# Mutating a minibinder against Staphylococcus protein VraC

Target sequence, VraC: MPHYSNVGHTETRHIKVDQTTLHTYQALFDMSLSQEIPLLFFARYWRDFTIFQPFVGAEVMLVDTTLKYVTPLYCDESIKATLTFKSAKQIKNFEQFRFELVLNDSNVIQQTFVRRDS

Starting binder sequence: MRIRRVKFPNPFEDDDDAALVAALKALLEDGDPPPSYTLRARPLSIDPDFPTNAEQEWEIKVQ

Structure prediction before any mutation:
Amino acid sequence: MPHYSNVGHTETRHIKVDQTTLHTYQALFDMSLSQEIPLLFFARYWRDFTIFQPFVGAEVMLVDTTLKYVTPLYCDESIKATLTFKSAKQIKNFEQFRFELVLNDSNVIQQTFVRRDS
Amino acid sequence: MRIRRVKFPNPFEDDDDAALVAALKALLEDGDPPPSYTLRARPLSIDPDFPTNAEQEWEIKVQ
């Protein structure tokens, strides 16, 4: 609701993933240990962005994820991350929100959330 | 189109990313996707009164 003025806003940060953090993630999900970062790993960083703060701690449901993987991402490198608040939509008793994270101007994560409107 | 049933993996309650990772891992077990791909994933149904307490099926497409 109070977030509609932020639609279209973007925020850029630089992220560096250390090897220990990556390997903890990979081990948790029984993945091979690698220096290459699975793209979805970066969804953990929504909470670091100012434009996402209204949704931290909110009771939301994830209803869609789209990944476009174009170029590999590696730990211990500085990775440019640009988050965009793509849309907000009121649908009856629900609010729908979509965010897009672009990594190194090439890789894309989009996630769509819904929240029951009280 | 591939569909998987995934329980919420519970080291991170309310972490939809953990559930999605488990679903993607299960669907990709037969081989790595190509170096460039587009993937879409969504739950097929969620009980709105109990969104975090139920096993969910996920529709996952690799393109």
């Amino acid at each position: 609701m109070p977030h509609y003025s932020n639609v279209g806003h973007t925020e850029t940060r630089h992220i560096k993933v250390d090897q220990t953090t990556l390997h903890t993630y990979q081990a948790l999900f029984d993945m091979s240990l690698s220096q290459e970062i699975p793209l979805l790993f970066f969804a953990r960083y929504w909470r670091d962005f100012t434009i996402f703060q209204p949704f931290v701690g909110a009771e939301v449901m994830l209803v869609d994820t789209t990944l476009k993987y174009v170029t590999p991402l590696y730990c211990d490198e500085s990775i440019k991350a640009t988050l965009t608040f793509k849309s907000a939509k009121q649908i009856k008793n629900f609010e729908q929100f979509r965010f897009e994270l672009v990594l190194n101007d090439s890789n894309v994560i989009q996630q769509t959330f819904v929240r029951r409107d009280s | 189109m591939r569909i998987r049933r995934v329980k919420f993996p519970n080291p991170f309650e309310d972490d939809d990313d953990a559930a999605l990772v488990a679903a993607l891992k299960a669907l990709l077990e037969d081989g790595d996707p190509p170096p460039s791909y587009t993937l879409r994933a969504r739950p097929l149904s969620i009980d709105p009164d109990f969104p975090t307490n139920a096993e969910q099926e996920w529709e996952i497409k690799v393109q």

All structures and outcomes described here are computed, and none is measured by experiment.

## The binder's helix and pairing strand

The first mutant combines Lys25Ile, Leu39Trp and Ala41Ser. In the parent, here the starting binder, helix residue Lys25 lies against target Phe29, Asp30 and Met31 and hydrogen-bonds to the backbone there. Strand residues Leu39 and Ala41 pair, backbone to backbone, with target Leu67 and Thr65. This form is predicted to perform worse than the parent. It has no reliable pose, so lost lysine contacts and an oversized tryptophan are only possible causes.

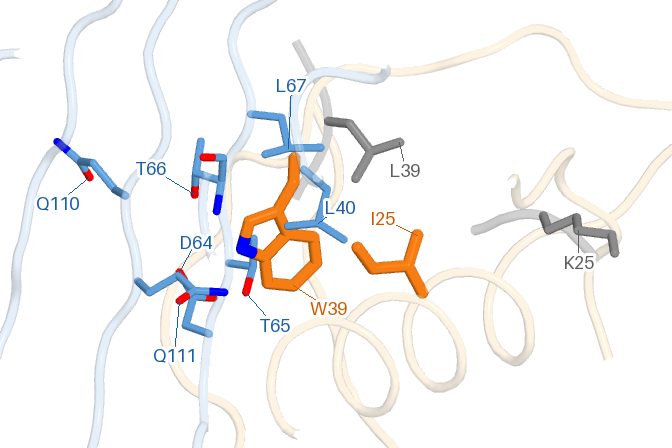
Lys25Ile and Leu39Trp are laid onto the parent's pose near target Leu40, Thr65 and Leu67, with old side chains gray, new ones orange and target residues blue. Throughout, dashed lines are the polar contacts of just the one model drawn; the text follows the consensus of the predictions, so the two can differ.

Val21Phe changes a helix residue resting on target Phe29 and Leu40, while Ala41Gly changes the partner of target Thr65. The variant performs worse than the parent in the prediction and cannot be placed with confidence. Phenylalanine may crowd the helix contact, and flexible glycine tends to destabilize strands.

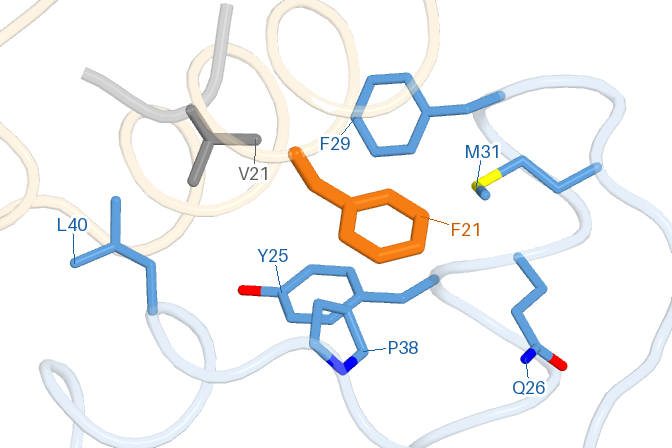
Val21Phe is shown with target Tyr25, Phe29, Met31 and Leu40.

Leu24Lys, Tyr37Glu and Pro51Lys come together. Leu24 grazes target Leu40, loop residue Pro51 meets target Met61, and strand residue Tyr37 both pairs with and leans on target Tyr69. Predicted affinity moves downward, and no clear binding mode emerges. Charged groups probably suit these largely nonpolar contacts poorly.

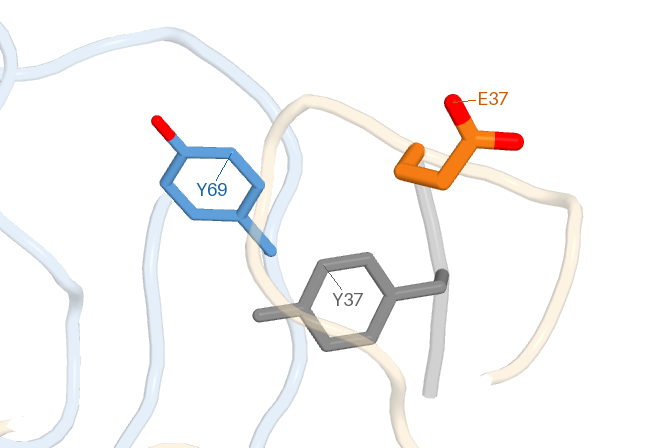
Tyr37Glu is overlaid on the parent's pose beside target Tyr69.

Ser36Arg alters a loop residue skimming target Tyr69 and Val70, while Tyr37Ala and Leu39Val shorten the side chains on target Tyr69 and Leu67. The computed result is a setback, with an uncertain pose. Alanine and valine can still form backbone hydrogen bonds, so the strand may also need side-chain packing.

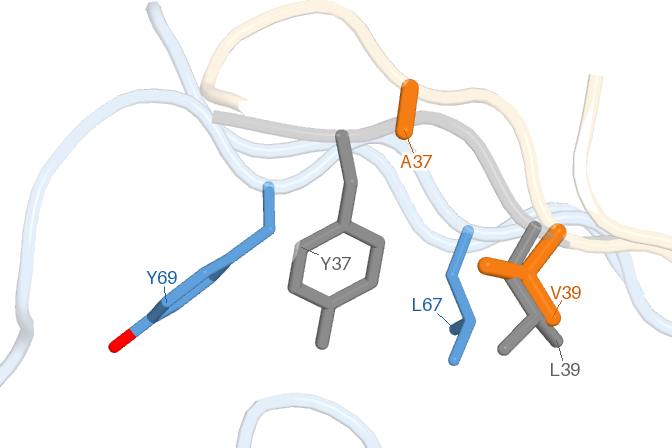
Leu39Val and Tyr37Ala appear opposite target Leu67 and Tyr69.

The next mutant carries Asp17Pro, Tyr37Thr and Arg42Tyr. Tyr37 lies on target Tyr69, whereas Asp17 only brushes the area around target Ala43, and Arg42 skims target Val63 and Asp64. The binder is expected to bind more loosely. Its placement is unresolved, though losing the ring at position 37 is a plausible contributor.

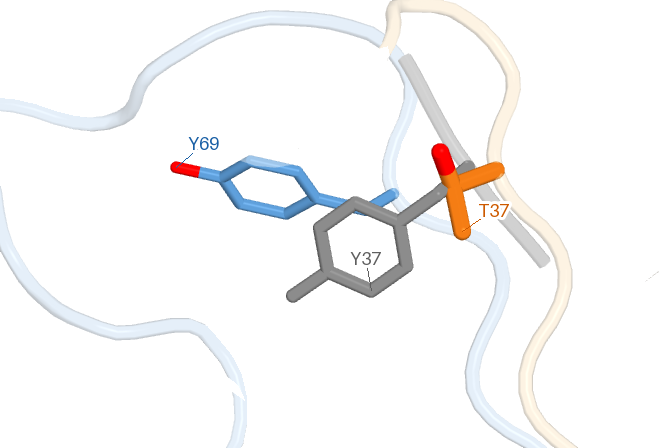
Tyr37Thr is drawn beside target Tyr69.

## The binder's loops and the target's strand

Glu13Val changes a loop residue with no stable target contact, and Leu39Phe enlarges the side chain on target Leu67. Predicted affinity is far higher than the parent's, and this mutant becomes the parent.

The pose shifts. Val13 nestles against target Phe52, Val60 and Phe113 and pairs with the backbone of Val60. Its neighbors join in: Pro11 pairs with target Leu62, and Asn10 and Phe12 meet target Met61. Phe39 keeps the contacts with target Leu67 and reaches target Thr65, while Lys25 loses its hydrogen bond to target Phe29. Valine probably lets the loop settle on a hydrophobic patch where glutamate would be costly to bury, but neither mutation is tested alone.

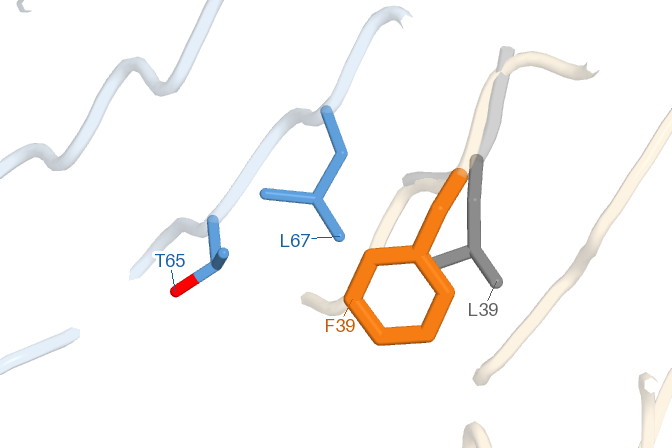
Leu39Phe is shown with target Thr65 and Leu67.

Asn10Phe, Pro11Gly and Pro48Leu all fall in loops. Asn10 touches target Met61, Pro11 rests on target Leu62, and Pro48 grazes target Phe94. This form is modelled as performing worse than the parent. Phe10 adds target Val63, and Leu48 engages target Phe94, Val114 and Arg116. However, Gly11 keeps only its backbone bond, Phe12 moves from target Met61 to Val60, and Val13 loses its backbone pairing. Replacing rigid proline with glycine may loosen the loop enough to outweigh the gains.

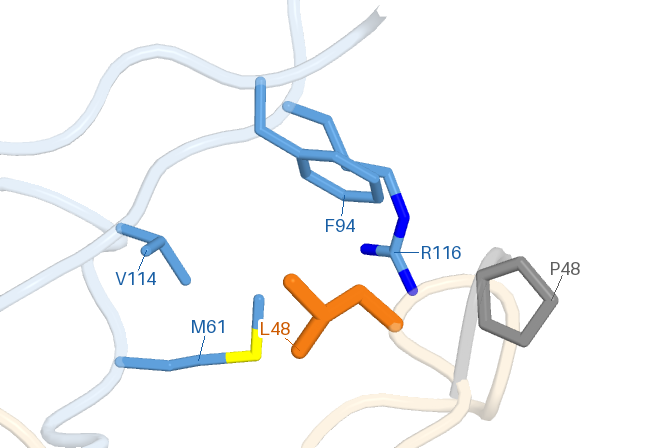
Pro48Leu appears among target Met61, Phe94, Val114 and Arg116.

Asn10Phe, beside target Met61, is now paired with Ser36Pro, at the edge of target Tyr69 and Val70. The variant is predicted to perform far worse than the parent. Phe10 again reaches target Val63, Pro36 remains peripheral, and binder Asp32 and Pro35 gain contacts. These contacts do not explain the loss, although proline might strain the entry to the strand.

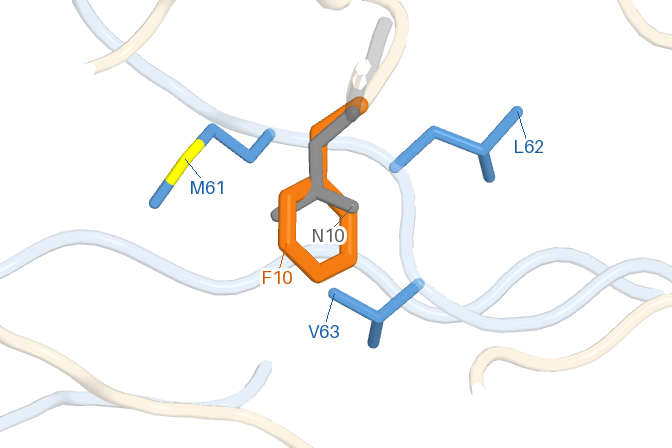
Asn10Phe is drawn with target Met61, Leu62 and Val63.

## In and around the binder's helix

Asp14Ile replaces a loop residue that hydrogen-bonds to the backbone of target Gly57. Leu20Lys replaces a helix residue lightly touching target Leu40, Leu62 and Thr65. Computed affinity moves sharply downward, with no dependable pose. Isoleucine's side chain cannot hydrogen-bond, and lysine brings charge to a mostly nonpolar surface, so either could be responsible.

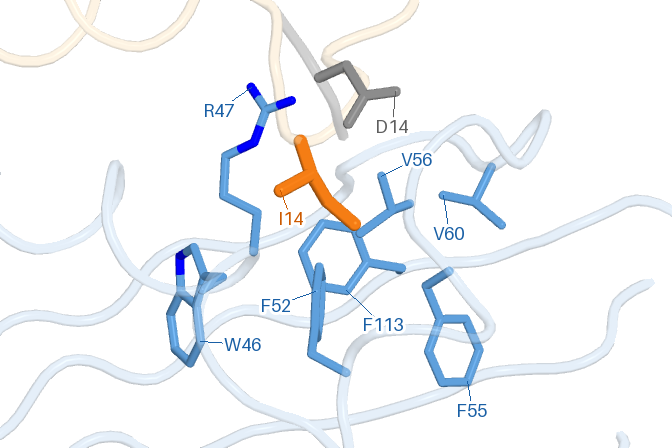
Asp14Ile is shown near target Arg47, Phe52, Phe55 and Val56.

Asp16Ala, Val21Ala and Thr38Glu follow. Asp16 has no lasting contact in this parent, Val21 sits against target Tyr25, Phe29 and Leu40, and Thr38 skims target Leu67 and Lys68. The prediction is a large setback. Ala16 picks up target Leu62 and Glu38 stays marginal, but Ala21 hardly reaches the target. Pro11 loses its packing on target Leu62, and Val13 loses target Phe52 and its bond to target Val60. A less well-filled helix contact may unsettle the loop, though the other mutations could contribute.

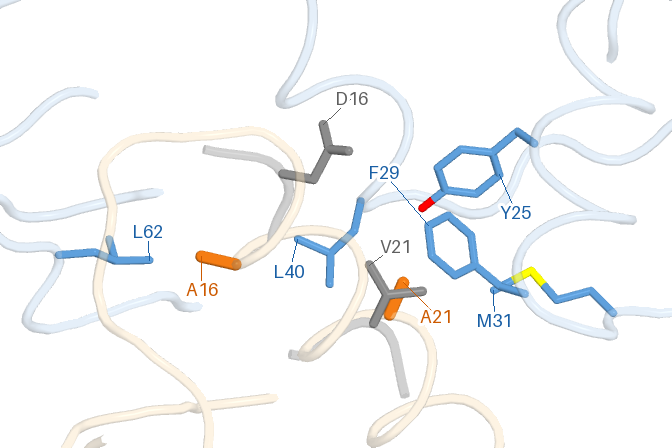
Val21Ala and Asp16Ala appear with target Tyr25, Phe29, Leu40 and Leu62.

Leu20Tyr and Arg42Leu alter light contacts, the former with target Leu40, Leu62 and Thr65, the latter with target Val63 and Asp64. The binder is expected to bind far more loosely, and its position is uncertain. Together with the lysine mutant, this suggests that position 20 prefers a moderately sized, nonpolar side chain.

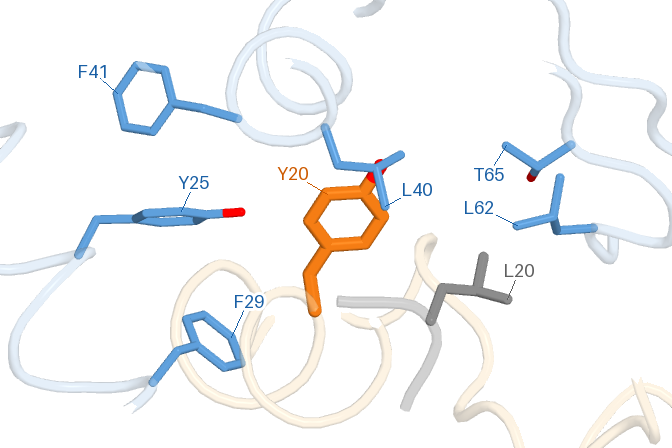
Leu20Tyr is laid onto the parent's pose near target Leu40, Leu62 and Thr65.

## The strand facing target Leu67 and Tyr69

Asp17Glu lengthens a side chain brushing target Ala43, Leu62 and Gln111, and Tyr37Gln removes the ring lying on target Tyr69. Predicted affinity is far lower than the parent's. No convincing pose results, but the outcome fits the earlier hints that aromatic packing matters at position 37.

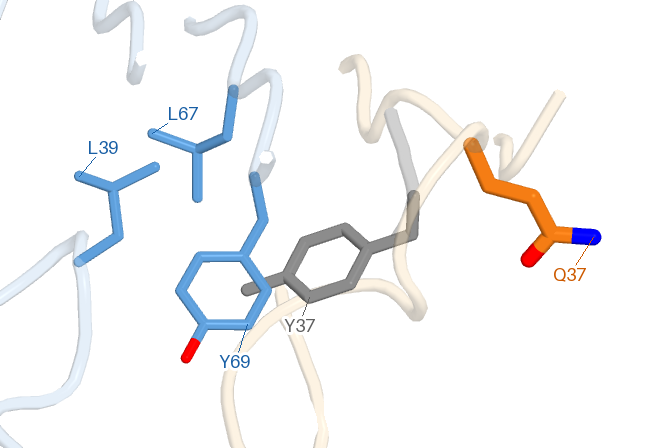
Tyr37Gln is drawn with target Leu39, Leu67 and Tyr69.

Asp14Ser, Thr38Gln and Phe39Arg are combined. Asp14 bonds to target Gly57, Thr38 grazes target Leu67 and Lys68, and Phe39 covers target Thr65 and Leu67. This form is predicted to perform far worse than the parent and has no settled placement. Arginine is probably a poor partner for the target's leucine, and serine may be too short to keep aspartate's hydrogen bond.

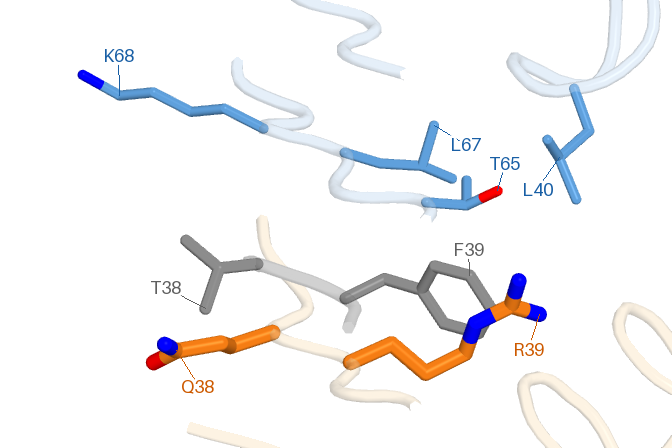
Phe39Arg and Thr38Gln are overlaid on the parent's pose near target Thr65, Leu67 and Lys68.

Phe39His changes the same ring over target Thr65 and Leu67, alongside Ser36Glu and Pro48Ala at glancing contacts near target Tyr69 and Phe94, respectively. The variant performs far worse than the parent in the calculation, again without a trustworthy pose. Histidine is aromatic but smaller and more polar, so a ring alone may not suffice.

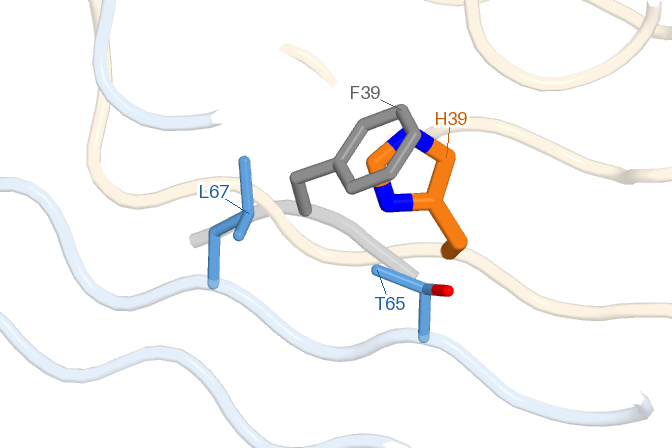
Phe39His is laid onto the parent's pose beside target Thr65 and Leu67.

## Around target Met61, Phe94 and Phe29

Asn10Phe and Thr52Arg change loop residues that touch target Met61, the latter only faintly, while Ile60Leu changes a strand residue with no consistent target contact. Predicted affinity moves upward, and this mutant becomes the parent. Phe10 spans target Met61 and Val63, Arg52 forms a salt bridge with target Glu59, and Leu60 stays out of steady contact. The charge pair and wider hydrophobic contact plausibly help, but no mutation is isolated, and Asn10Phe also occurs in two losing mutants.

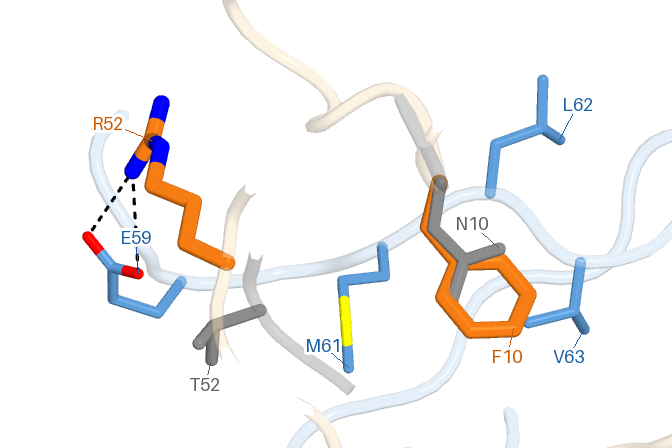
Asn10Phe and Thr52Arg are shown with target Glu59, Met61 and Val63.

Ala18Asp alters a helix residue resting on target Phe29. Pro48Leu alters a residue that now lies against target Phe94 and bonds through its backbone to target Arg116. The computed result is a large setback, with no reliable pose. Aspartate may be unwelcome against an aromatic ring, and proline may be helping to shape its loop.

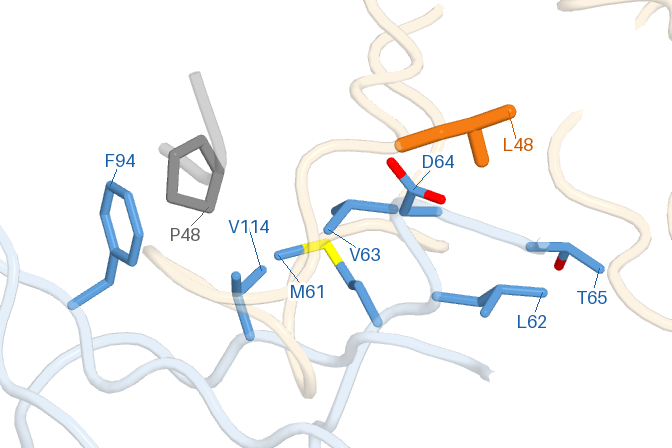
Pro48Leu is overlaid on the parent's pose near target Met61, Phe94 and Val114.

Val21Phe, Tyr37Ser and Asp49Ser change residues touching target Phe29 and Leu40, target Tyr69, and target Arg116, respectively, with Asp49 bonding through its backbone. The binder is expected to bind far more loosely and cannot be confidently positioned. Crowding at position 21 and loss of the ring at 37 would both agree with earlier mutants.

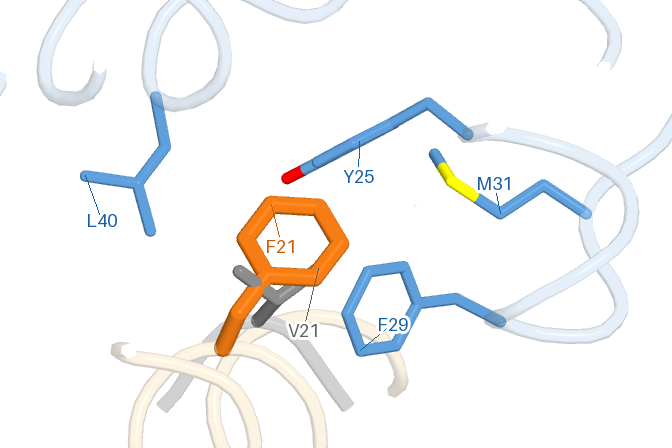
Val21Phe appears among target Tyr25, Phe29, Met31 and Leu40.

## The whole interface

The best design carries Asn10Phe, Glu13Val, Leu39Phe, Thr52Arg and Ile60Leu. It is predicted to bind far better than the starting binder, with a confidently modelled interface.

Its sequence: MRIRRVKFPFPFVDDDDAALVAALKALLEDGDPPPSYTFRARPLSIDPDFPRNAEQEWELKVQ

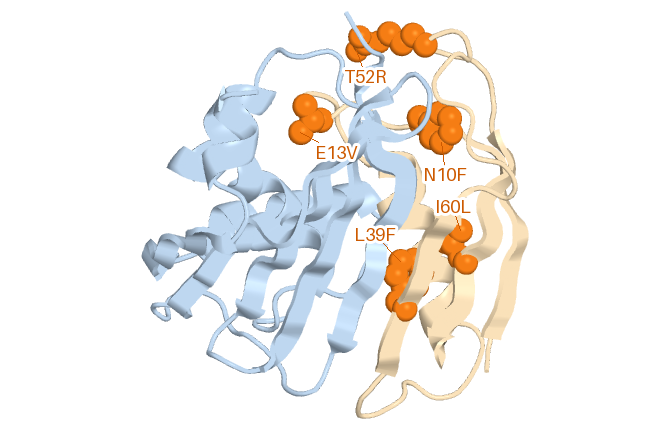
The final complex shows the target in pale blue and the binder in pale orange, with mutated side chains as orange spheres.

Because every mutant carries several mutations, preferences at single positions remain inferences. The predictions favor a binder that pairs its backbone along the target from Val60 to Tyr69, using binder positions 13, 11, 41, 39 and 37, and supports that pairing with nonpolar side chains. On the binder's strand, they favor tyrosine at 37 and phenylalanine at 39. In its first loop, they favor proline at 11, a compact hydrophobic residue at 13 against target Phe52 and Phe113, and a hydrogen-bonding aspartate at 14. Phenylalanine is accommodated at 10.

On the binder's helix, small to medium nonpolar residues at 18, 20, 21 and 24 suit the surface around target Phe29 and Leu40. Charges fit where they have partners, as binder Arg40 and Arg52 do with target Asp64 and Glu59. The predictions disfavor charge on the nonpolar helix face, a much larger or smaller residue at 21, glycine at paired positions, loss of the ring at 37, and polar side chains at 39.